The starting design was a 116-residue nanobody (VHH) modelled against a Sphingomonas peptidase S24, possibly a single domain of that protein.

Target: MGIFHRFRVPAPVSPADARSRLDDLASRDKDASLASLSRMLRRRDGYLATFVRDGAPERLERKDRDLLAAYFRVDPFEFGEARDADAAA

Starting nanobody: EVQLQASGGGLVQAGGSLRLSCAASRSIDDILGMGWYRQAPGKQRELVASIMINGFTKYPDSVKGRFAISRDNAENTVYLQMNSLKPEDTAVYYCNTIVSSGLQFWGQGTQVTVSS

All structures and outcomes here were computed, and remain predictions unverified by measurement. Numbering ran sequentially along each chain rather than by an antibody scheme.

The nanobody sat on a helical patch. Its CDR1 residue L32 lay against target D66, L67 and A70. In CDR2, M52 and F56 together covered target M40, A70 and Y71, while N54 hydrogen-bonded to the M40 backbone. Binder Y37 and I98 met target R73, and binder Q104 and W106 rested on target F4. Binder K58, D61 and K64 formed salt bridges with target D29, K30 and D31, respectively.

## Mutant 1: N54->G

Per the model, N54->G in CDR2 probably lowered affinity. The asparagine had hydrogen-bonded to the backbone of target M40. Glycine removed that side chain and may have loosened the loop, but the mutant could not be placed reliably. The starting design remained the parent.

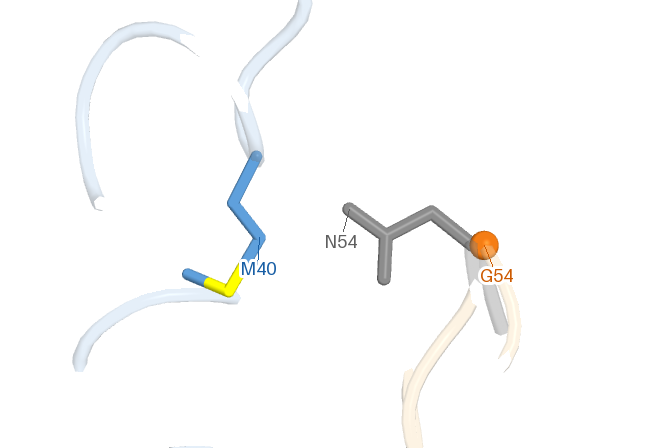
N54->G beside target M40, with the old side chain in gray, the new in orange and target residues in blue. In every panel, a dashed line is a polar contact in that particular model; the text goes by what most predictions agree on, which may be fewer bonds.

## Mutant 2: S100->D

When S100->D was applied in CDR3, binding was predicted to weaken. The serine had grazed target D66, so repulsion between carboxylates was conceivable in this parent, though there was no trustworthy pose to check. The substitution was dropped.

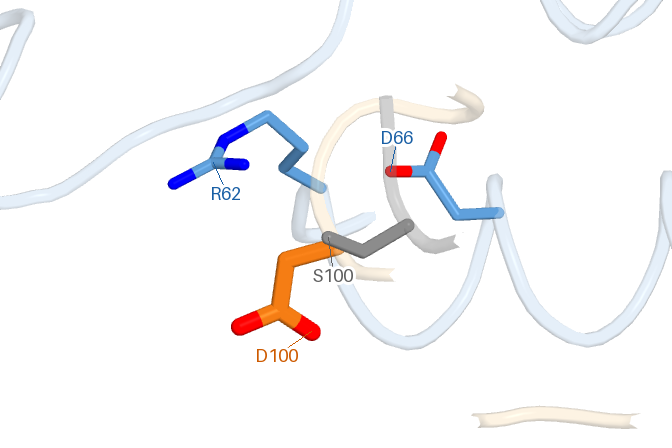
S100->D with target R62 and D66.

## Mutant 3: N54->F and S101->G

It seemed that N54->F with S101->G left predicted affinity higher. Binder F54 traded the hydrogen bond to target M40 for packing against R42, whose flat guanidinium group suits an aromatic ring. In CDR3, S101 had lacked a stable contact, whereas the G101 backbone hydrogen-bonded to target D66. Binder S100 also bonded to D66, and binder Y37 settled against target R73. Neither substitution could be credited separately, and both entered the parent.

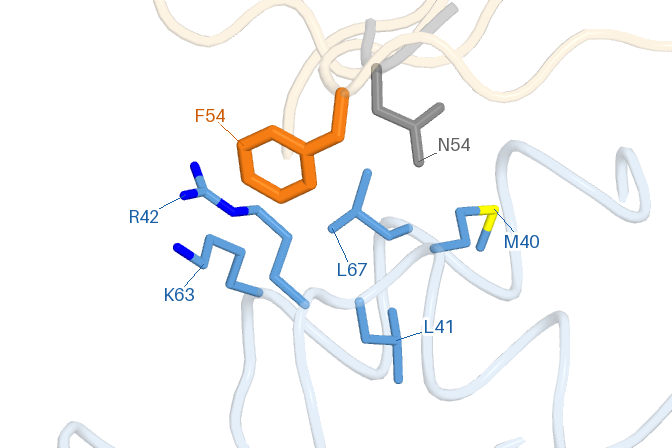
N54->F with target M40, L41, R42, K63 and L67.

## Mutant 4: M34->D

For M34->D in CDR1, the computed consequence was improved binding. Methionine had only brushed target R73, while aspartate made a backbone hydrogen bond to it. A negative charge near the arginine may also have helped. Framework L47 gained packing on R73, although binder S100 lost its bond to target D66. This mutant became the parent.

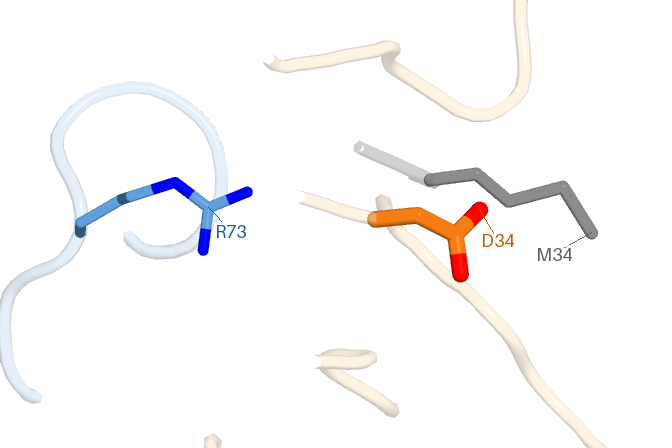
M34->D with target R73.

## Mutant 5: D34->N and F56->I

Per the model, D34->N with F56->I probably did not alter affinity. Binder N34 lost the backbone bond to target R73, while position 56 in CDR2 went from skimming target S36 to packing against M40. A loss and a gain may have cancelled. The parent was retained.

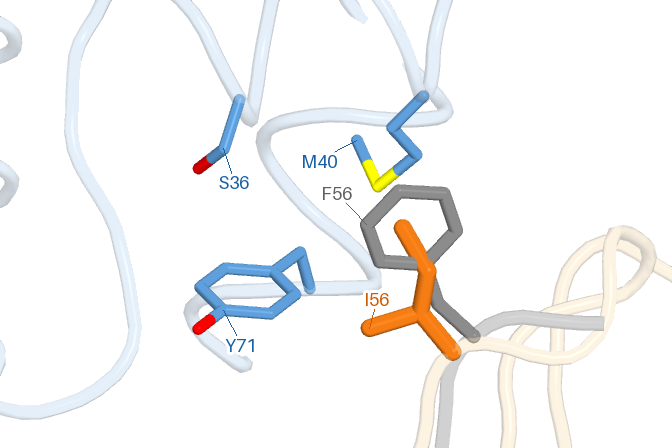
F56->I with target S36, M40 and Y71.

## Mutant 6: L103->E

When L103->E was applied in CDR3, modelled binding weakened. Neither residue held a lasting contact with the target, so the contacts did not explain the result. Leucine stayed.

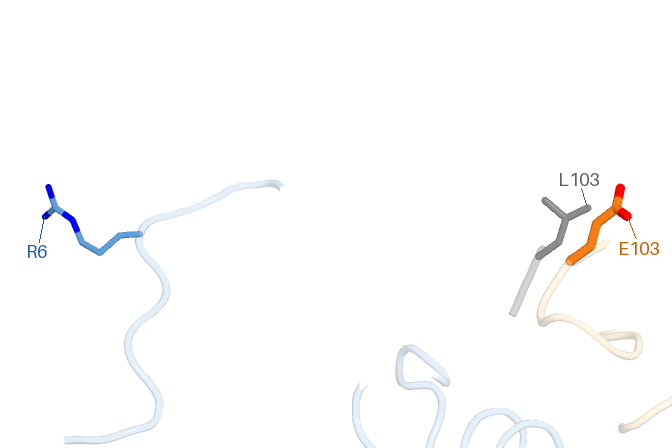
L103->E with target R6.

## Mutant 7: G33->A

G33->A in CDR1 appeared to leave predicted affinity higher. Glycine had made no consistent contact, and alanine lightly touched target A70 and R73. The methyl group may have filled a small gap or steadied the backbone beside binder D34. It was carried forward.

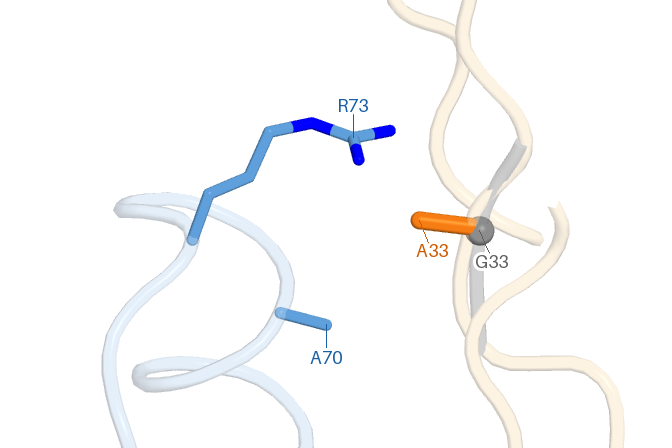
G33->A with target A70 and R73.

## Mutant 8: S100->N and G102->K

For S100->N with G102->K, the computed consequence was much worse binding. Binder position 100 still only grazed target D66. Binder G102 had brushed target P76, and the lysine gained a salt bridge to D75 and packing on P76 and F77. However, binder G101 lost its backbone bond to target D66, suggesting that the larger side chains disturbed CDR3. Neither was kept.

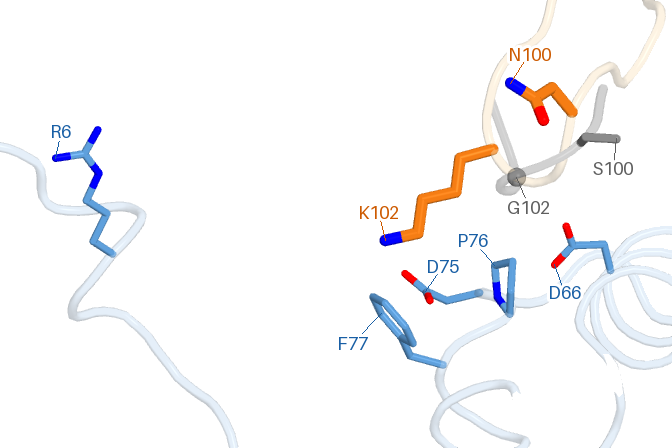
G102->K and S100->N with target R6, D66, D75, P76 and F77.

## Mutant 9: F56->I

Per the model, F56->I alone probably boosted affinity. In this parent the phenylalanine lay against target Y71. Isoleucine packed against target M40 instead, its branched aliphatic chain plausibly fitting the methionine well. It joined the parent. The result also suggested that D34->N had masked a benefit in mutant 5, although the parents differed.

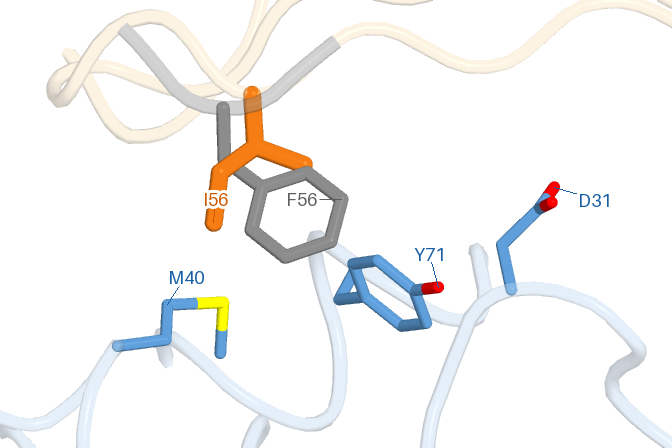
F56->I with target D31, M40 and Y71.

## Mutant 10: L32->I and S100->N

When L32->I and S100->N were applied, binding was predicted to weaken sharply. Binder I32 kept leucine's contacts with target D66, L67 and A70, and binder N100 remained marginal at D66. Framework Y37 lost its packing on target R73, which hardly explained so large a drop. S100->N had now appeared in two heavy losses, but never alone. The parent stood.

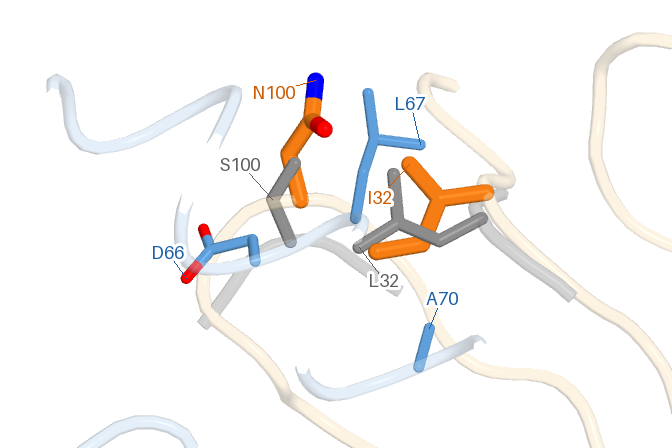
L32->I and S100->N with target D66, L67 and A70.

## Mutant 11: S100->D and L103->I

It seemed that S100->D with L103->I left predicted affinity where it was. Binder D100 put a like charge near target D66, and binder position 103 still had no stable partner. Binder K64 regained its salt bridge to target D31, while binder F54 lost the packing on target M40 that it had by then acquired. The pair was not adopted.

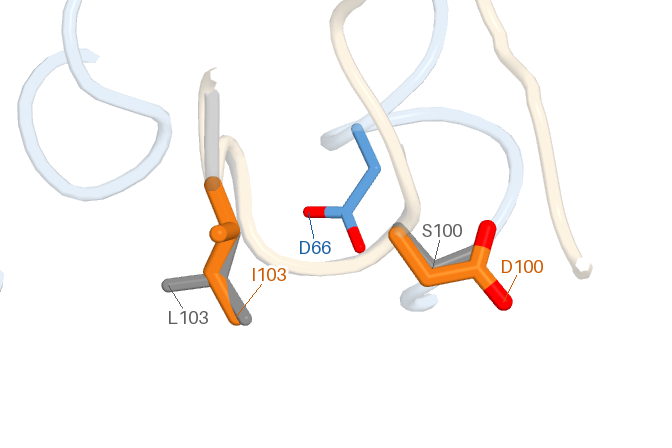
S100->D and L103->I with target D66.

## Mutant 12: G102->F

For G102->F in CDR3, the computed consequence was worse binding. Where glycine had skimmed target P76, the ring packed against A69, A70 and P76. Yet binder Y37 and F54 lost their packing on target R73 and M40, respectively. As with lysine, bulk here seemed to buy local contacts at a cost elsewhere. Glycine stayed.

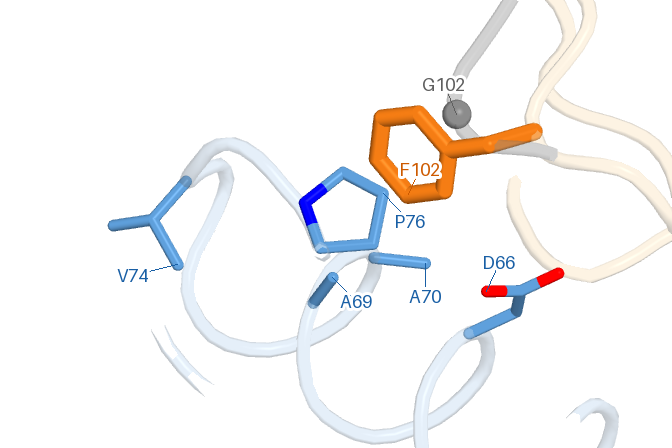
G102->F with target D66, A69, A70, V74 and P76.

## Mutant 13: G35->E

Per the model, G35->E in CDR1 probably lowered affinity greatly. Glycine had just touched target R73. Glutamate packed against it and formed a salt bridge with target R6, but the nanobody shifted. Binder D34 and Y37 lost their hydrogen bonds to R73, binder L32 left target A70, and binder K58 brought a positive charge near R73. Renewed packing of binder W106 on target F4 did not compensate. The arginine's site apparently lacked room for glutamate, which was discarded.

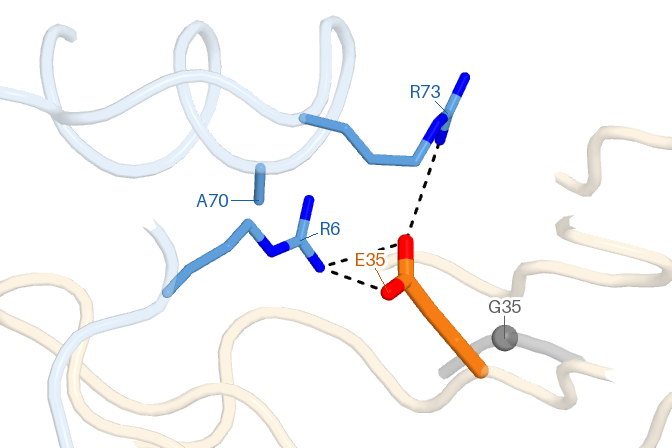
G35->E with target R6, A70 and R73.

## Mutant 14: I53->E

When I53->E was applied in CDR2, modelled binding persisted about unchanged. A faint contact with target L67 gave way to a salt bridge with K63. Binder L32 also reached K63 and binder K64 paired with target D31, but binder F54 came off target M40. Exposed ion pairs often yield little because water competes for them, which may have applied here. The parent was kept.

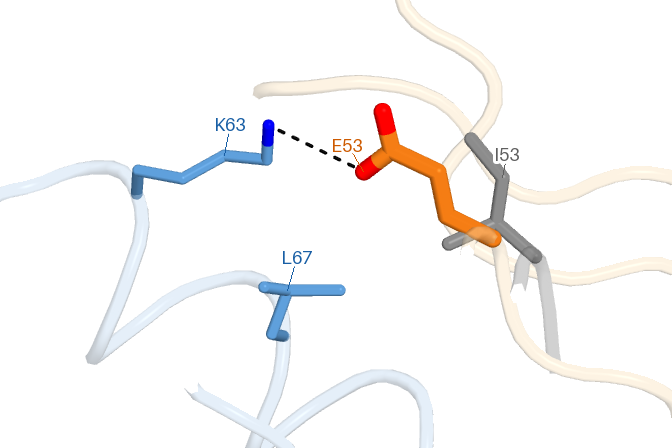
I53->E with target K63 and L67.

## Mutant 15: S100->D

S100->D, alone on the current parent, appeared to leave predicted affinity where it was. The pose shifted, and serine's slight contact with target D66 became a like-charge approach, perhaps offset by a salt bridge to target K63. Binder K64 again paired with target D31. The contrast with mutant 2 suggested that the cost depended on the surrounding sequence. Serine stayed.

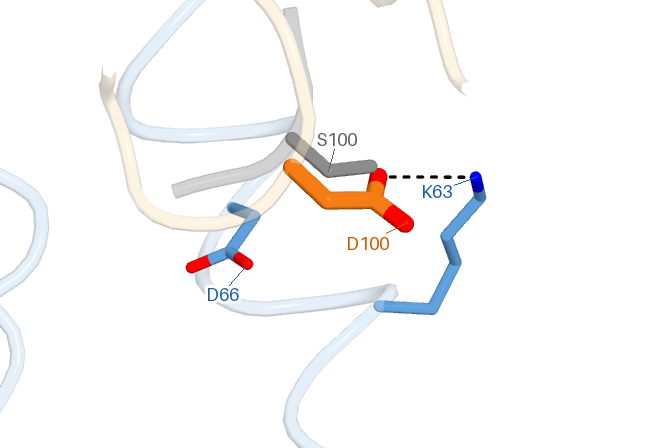
S100->D with target K63 and D66.

## Mutant 16: I53->E and S100->D

For I53->E with S100->D, the computed consequence was that binding held. Binder E53 paired with target K63, leaving binder D100 near target D66 without a salt bridge. The other gains and losses matched mutant 14. Two neutral substitutions remained neutral together, and neither was taken up.

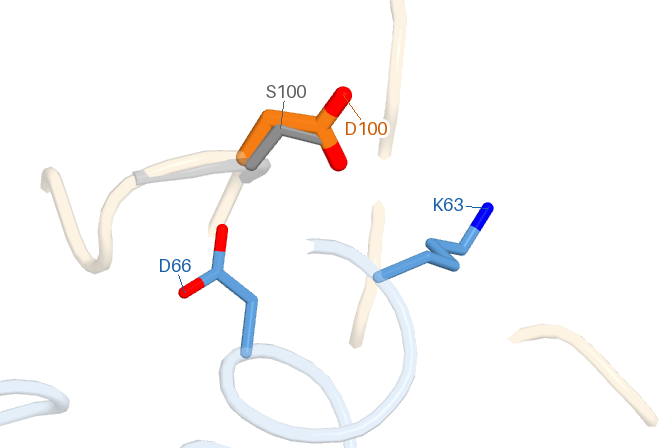
S100->D with target K63 and D66.

## The resulting design

The best design was mutant 9, carrying G33->A, M34->D, N54->F, F56->I and S101->G. Its predicted binding was far better than at the start, and its interface was modelled with confidence.

Final nanobody: EVQLQASGGGLVQAGGSLRLSCAASRSIDDILADGWYRQAPGKQRELVASIMIFGITKYPDSVKGRFAISRDNAENTVYLQMNSLKPEDTAVYYCNTIVSGGLQFWGQGTQVTVSS

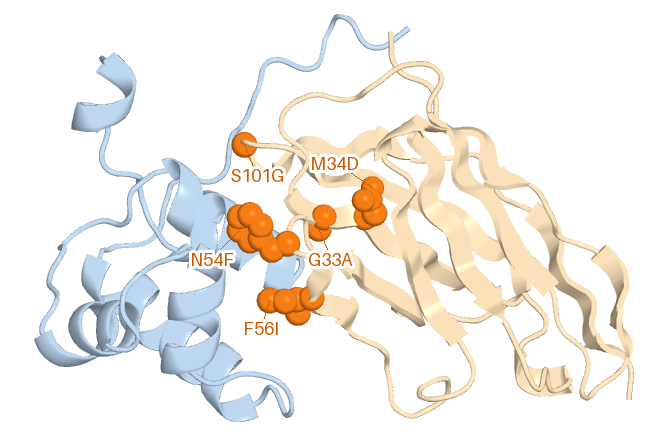
The whole final complex, with the target in pale blue, the binder in pale orange and side chains that differ from the start as orange spheres.

The predictions favored a binder that enclosed target R73, with hydrogen bonds from its D34, Y37, S50 and N96 and packing from Y37, L47 and I98. They also favored hydrophobic cover for the helical patch: binder L32 and M52 around target L67, A70 and Y71, an aromatic at binder 54 against target M40 and R42, and isoleucine at binder 56 against M40. Binder K58 and D61 supplied complementary charges for target D29 and K30.

Small binder residues were preferred nearby: alanine at 33, glycine at 35 and 102, and glycine at 101, whose backbone bonded to target D66. Acids at binder 53 and 100 offered no predicted gain. The predictions argued against glycine at 54, glutamate at 35 or 103, bulk at 102 and, less certainly, asparagine at 100. New contacts tended not to pay when they displaced those already holding target R73, D66 and M40.